Side-chain edits in a nanobody against a DUF3221 protein

The target is a DUF3221 domain-containing protein from Bacillaceae.

Target sequence: MNKLLYLLVFVILISGCNTNGGSYQAILIYNNDRFILKGYDDKNEYTIDKEIGIVANKVNPNVMPNIHLWSNYLDKGTELFSSKEDSSVILVKRNDQIEVFLKESSD

Starting nanobody, numbered sequentially along the chain: QLQLVESGGGLVQPGGSLRLSCEASGFTFSDSAMYWYRQAPGKQRELVAFISHNGLTTYADSVKGRFTISRDNAKNTVYLQMNSLRPEDTAIYYCAKRVVRGLDFTTYWGKGTPVTVSS

Every structure and every statement about binding here comes from computation, not measurement.

1. The edit is L103S, and the predicted verdict is strongly destabilizing for binding. In the starting design, which is the initial baseline, the binder's Leu103 in CDR3 rests against target Lys93 and Ile98 and makes a backbone hydrogen bond to Lys93. With serine there, the binder cannot be placed reliably on the target. Serine has the same backbone groups, so the likely problem is the loss of leucine's nonpolar side chain.

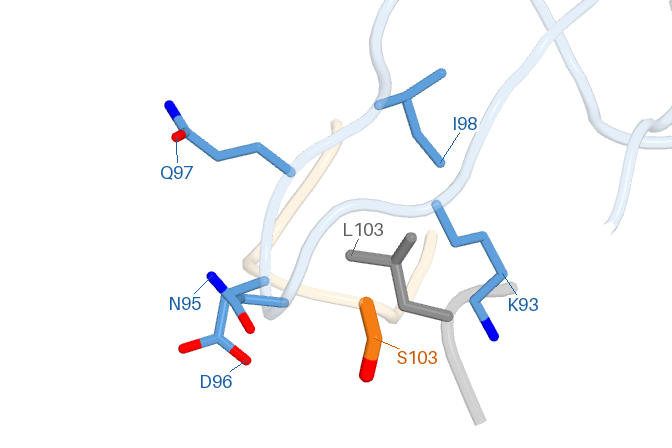
L103S near target Lys93, Asp96 and Ile98, with the old side chain in gray, the new one in orange and target residues in blue. Throughout, dashed lines are the polar contacts of just the one model drawn; the text goes by what most predictions agree on, which may be fewer bonds.

2. The F105V variant is expected to lose much of the baseline's affinity. The binder's Phe105, also in CDR3, lies against target Ile48, Phe81 and Lys93, whose long hydrocarbon stem can serve as a packing surface. The variant has no dependable bound arrangement. Valine is hydrophobic too, but it is short and branches close to the backbone, so it probably cannot span this patch.

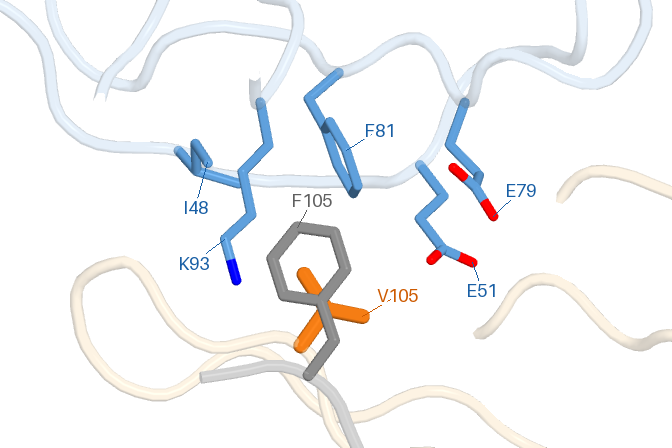
F105V beside target Ile48, Phe81 and Lys93.

3. Our model suggests that T57Q with R98S greatly hinders recognition of the target. In the baseline, Thr57 of CDR2 only grazes target Leu69, whereas Arg98 of CDR3 forms a salt bridge with target Glu79. Where the edited binder would sit is uncertain. Losing the charge pair is the more obvious explanation, although this trial cannot separate the two edits.

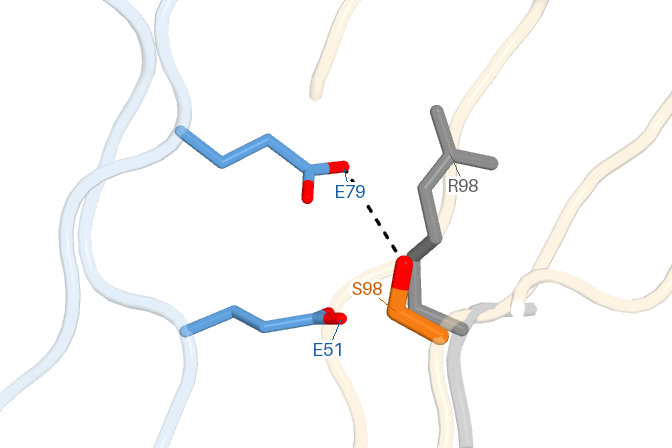
R98S with target Glu51 and Glu79.

4. Modeling suggests that, upon F105L, the binder loses a great deal of affinity. Leucine replaces the ring that meets target Ile48, Phe81 and Lys93, and no trustworthy complex emerges. It reaches farther than valine but lacks a broad, flat face. This particular baseline seems to depend on the fuller coverage that phenylalanine gives.

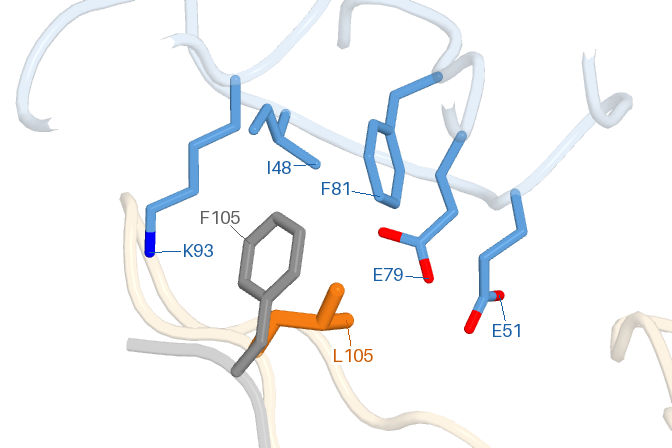
F105L among target Ile48, Phe81 and Lys93.

5. It would seem that D31M leaves predicted affinity lower. The binder's Asp31 in CDR1 sits against target Lys50, and the methionine variant has no well-defined position on the target. Although no salt bridge is modelled here, a negative side chain beside a lysine may offer some attraction that neutral methionine cannot.

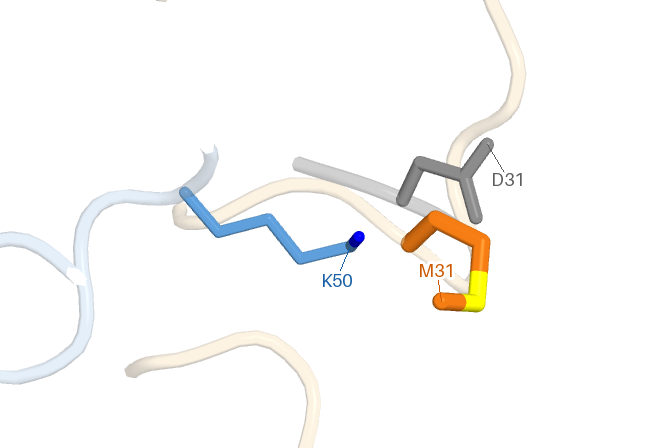
D31M next to target Lys50.

6. With F50Y applied, binding is predicted to be sharply reduced. The binder's Phe50 in CDR2 lies along target Glu51, Ile52, Gly53 and Ile54. Tyrosine adds only a hydroxyl, yet the binder no longer docks convincingly. Glycine lets a ring come close to the target backbone, so there may be little room for an extra polar group, or no partner for it.

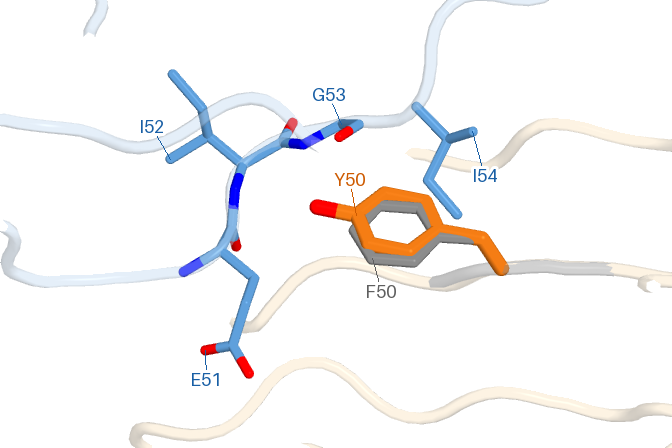
F50Y, laid onto the baseline's pose, against target Glu51, Ile52, Gly53 and Ile54.

7. The edits are L56Y and F105L, and the computed verdict is destabilizing for binding. The baseline's Leu56 in CDR2 contacts target Tyr30, while its Phe105 covers target Ile48, Phe81 and Lys93. The decline is smaller than with F105L alone, which hints that Tyr56 offsets part of the cost. The variant's placement is too uncertain to show how.

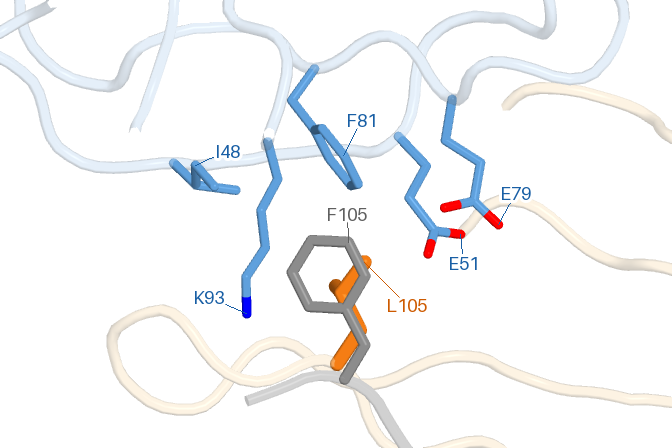
The F105L edit of this pair, near target Ile48, Phe81 and Lys93.

8. The variant carrying R98G and V100L is expected to suffer a large loss of affinity. Both edits fall in CDR3, where Arg98 pairs with target Glu79 and Val100 nestles against target Ile48 and Phe81. The new contacts cannot be assigned with confidence. Glycine removes the charge and may loosen the loop, while leucine reshapes a hydrophobic contact, so either could contribute.

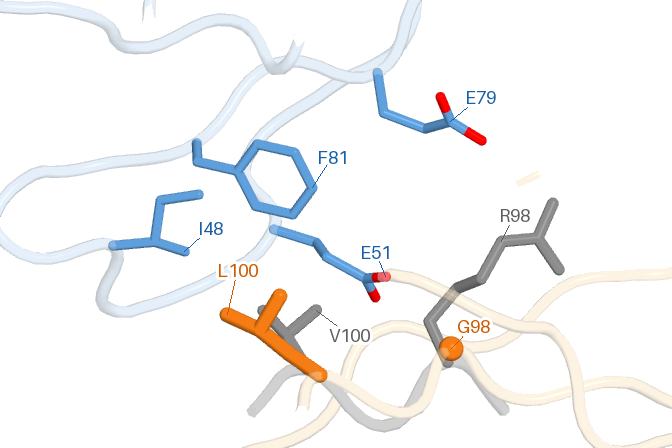
V100L and R98G with target Ile48, Glu51, Glu79 and Phe81.

9. Our model suggests that S52N hinders recognition of the target. The binder's Ser52 in CDR2 fits against the target's Ile52, and with asparagine the model settles on no clear binding mode. A larger polar group may be hard to accommodate beside that nonpolar residue. The starting design is still the baseline.

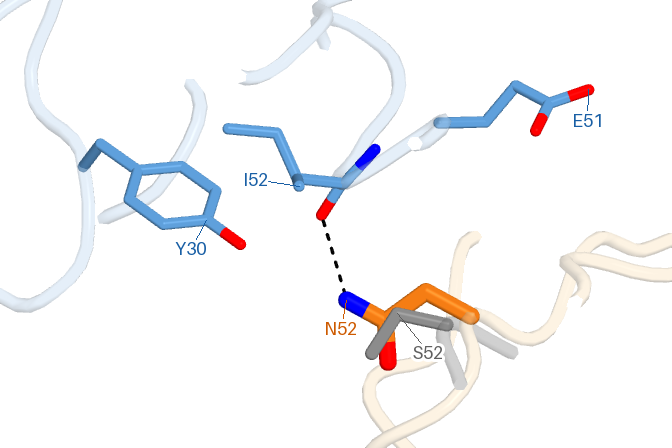
S52N near target Tyr30, Glu51 and Ile52.

10. Modeling suggests that, upon T58F and V100I, the binder gains a great deal of affinity. In CDR2, Thr58 touches target Ile54 and Leu69, whereas Phe58 covers Ile54 and Ala56. In CDR3, Ile100 keeps valine's contacts with target Ile48 and Phe81 and also reaches Glu51. The surroundings adjust: binder Leu56 meets target Leu69, binder Tyr35 and Leu47 leave target Ile54, and binder Phe50 leaves target Ile52. Both edits plausibly bury more nonpolar surface, but neither can be credited alone. The pair is carried forward as the new baseline.

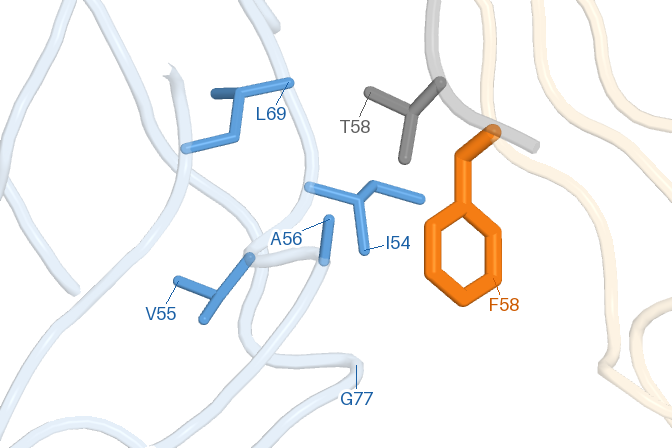
T58F beside target Ile54, Val55, Ala56 and Leu69.

11. It would seem that Y35K leaves modelled affinity higher. The baseline's Tyr35 in CDR1 hydrogen-bonds to target Glu51 and Glu79, and Lys35 forms salt bridges with both. A flexible, positively charged side chain probably suits these neighboring carboxylates better than a neutral hydroxyl does. Elsewhere, binder Phe50 regains target Ile52, Arg98 lies closer against target Glu79, and Leu103 recovers its backbone hydrogen bond to target Lys93. Binder Leu56, Ile100 and Leu103 give up packing with target Leu69, Glu51 and Asp96, respectively. Y35K joins the baseline.

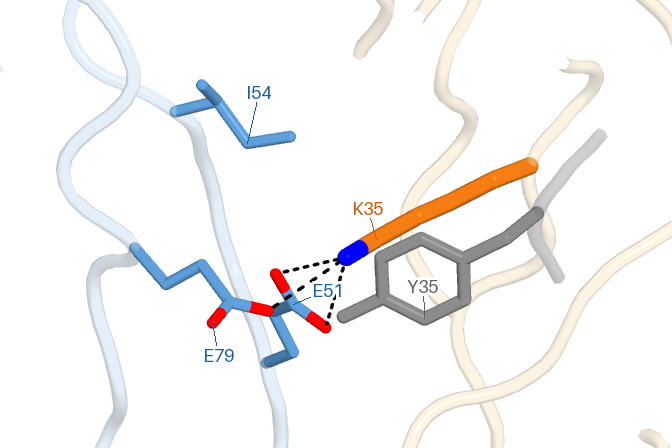
Y35K with target Glu51, Ile54 and Glu79.

12. With S52R applied, predicted binding is greatly reduced. The small serine next to target Ile52 becomes a long, charged arginine, and no reliable complex results. Taken with S52N, this suggests that space is tight at this position. The positive charge that appears useful at binder position 35 need not help at another site.

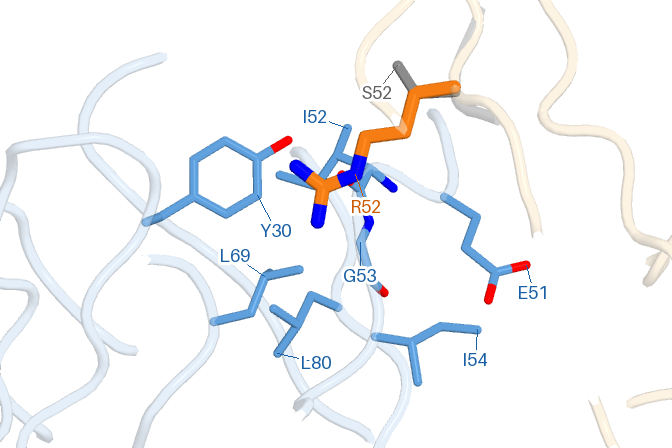
S52R, superimposed on the baseline's pose, near target Tyr30, Glu51, Ile52 and Leu69.

13. The edit is R98N, and the predicted verdict is severely destabilizing for binding. The binder's Arg98 both leans on target Glu79 and forms a salt bridge with it, whereas Asn98 offers hydrogen bonds to Glu51 and Glu79. CDR3 finds other contacts: Gly102 makes a backbone-to-backbone hydrogen bond with target Ile48, Leu103 meets target Thr47, and Asp104 forms a salt bridge with target Lys93. Meanwhile, binder Phe50, Phe58 and Leu103 lose target Ile52, Ala56 and Ile98, respectively. The new contacts apparently cannot repay the loss of arginine's charge and of that hydrophobic packing.

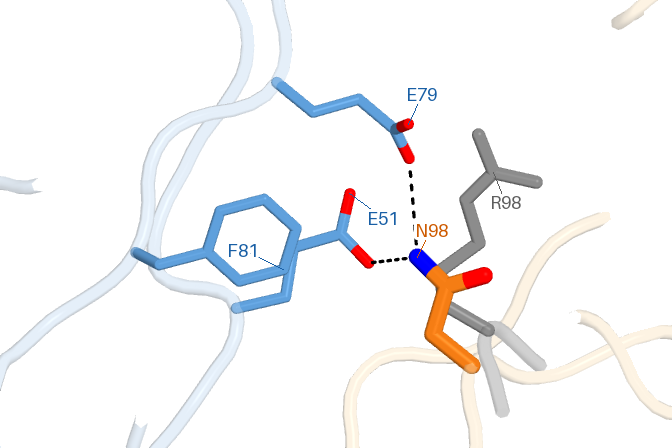
R98N beside target Glu51, Glu79 and Phe81.

14. The L56V variant is expected to gain affinity for the target. In this baseline, Leu56 of CDR2 only brushes target Tyr30 and Asn31. Val56 lies lightly against target Tyr30, Ile52, Gly53, His68 and Leu69. Its compact shape may fit this edge of the interface more comfortably, but such faint contacts do not really explain the gain. L56V is kept in the baseline.

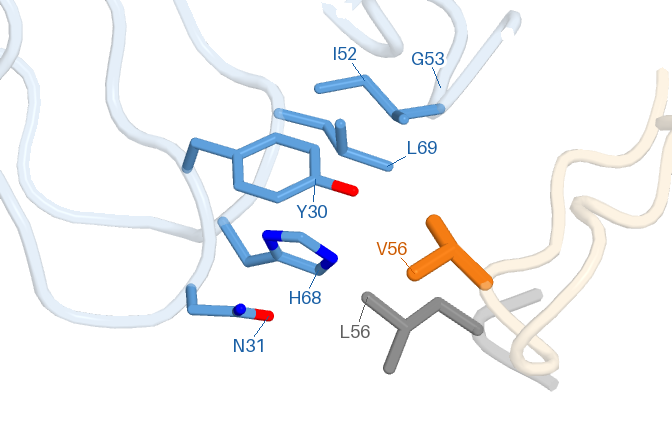
L56V among target Tyr30, Asn31, Ile52, Gly53, His68 and Leu69.

15. Our model suggests that F105L, made on the present baseline, has little effect on recognition of the target. The binder's Leu105 retains target Phe81 and Lys93 but loses phenylalanine's contact with Ile48. The same edit is very costly in trial 4, so the edits adopted since then may let the interface tolerate a smaller residue here. An edit's effect depends on the sequence around it. With no predicted gain, the baseline keeps Phe105.

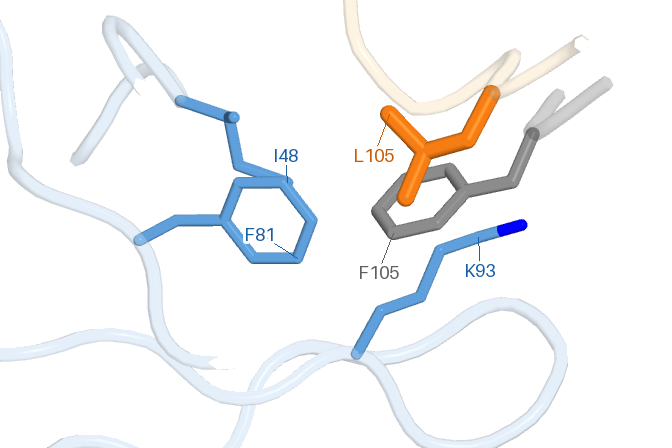
F105L with target Ile48, Phe81 and Lys93.

16. Modeling suggests that, upon S52V and F58L, the binder's affinity falls steeply. Val52 touches target Ile52, as serine does. Leu58 holds only target Ile54, whereas the baseline's Phe58 now extends across Ile54, Val55 and Ala56. Reduced coverage of this stretch is the visible change, but branched valine could also crowd binder position 52, so the cause remains unresolved.

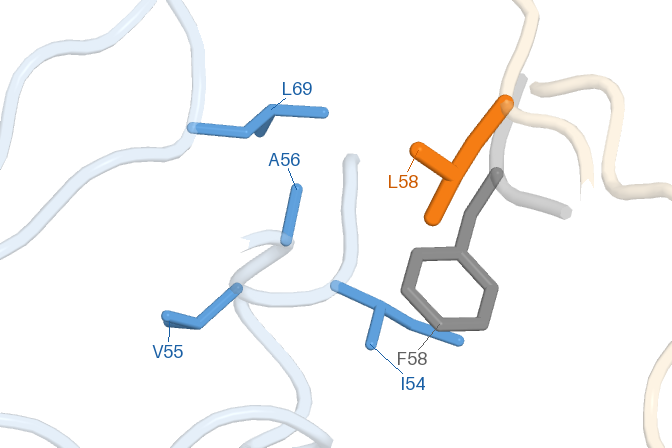
F58L near target Ile54, Val55, Ala56 and Leu69.

17. It would seem that F50N with R98P leaves computed affinity lower. Where the binder's Phe50 covers target Glu51 through Ile54, Asn50 hydrogen-bonds to Glu51 and contacts Ile54. Pro98 gives up the salt bridge to target Glu79 and only skims Glu51. In exchange, binder His53 hydrogen-bonds to the backbone of target Glu51, Asn54 hydrogen-bonds to target Tyr30, and Val56 settles against target Leu69. These additions may soften the loss of the ring and the charge, though the two edits cannot be judged separately. Neither is kept.

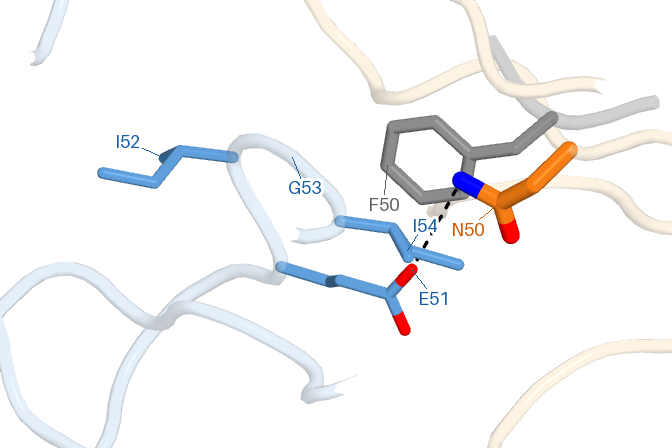
F50N alongside target Glu51, Ile52, Gly53 and Ile54.

The best design overall is the baseline from trial 14, which carries Y35K, L56V, T58F and V100I. It is predicted to bind far better than the start, and its interface is modelled with confidence.

Final sequence: QLQLVESGGGLVQPGGSLRLSCEASGFTFSDSAMKWYRQAPGKQRELVAFISHNGVTFYADSVKGRFTISRDNAKNTVYLQMNSLRPEDTAIYYCAKRVIRGLDFTTYWGKGTPVTVSS

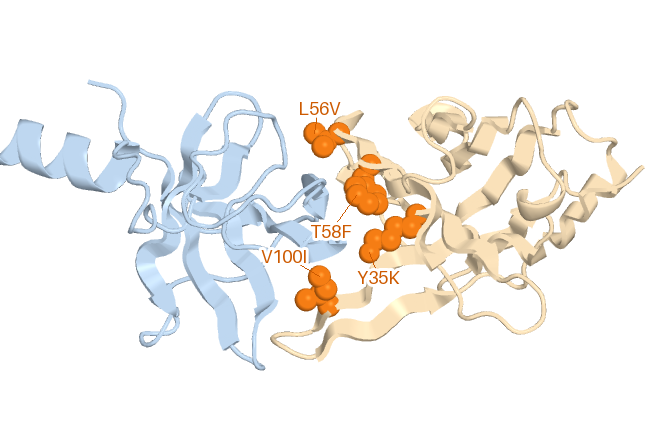
The whole final complex, with the target in pale blue, the binder in pale orange and the side chains that differ from the start as orange spheres.

Against this target, the predictions favor positive charge aimed at Glu51 and Glu79, with hydrophobic contacts on either side. The binder's Lys35 pairs with both glutamates, and its Arg98 pairs with Glu79. In CDR2, the favored residues are Phe50 and Phe58, whose rings together cover target Glu51 through Ala56. In CDR3, they are Ile100 and Phe105 against target Ile48 and Phe81, and Leu103 beside target Lys93 and Ile98. Around these, the predictions prefer a small serine at binder position 52, valine over leucine at 56, and aspartate at 31 next to target Lys50.

They argue against replacing the binder's Arg98, enlarging Ser52, adding a hydroxyl to Phe50 or making Leu103 small and polar. Shrinking Phe50 or Phe58 also looks unfavorable, though that evidence comes only from paired edits. Leucine at binder position 105 is tolerated only in the improved background, so phenylalanine is the safer predicted choice.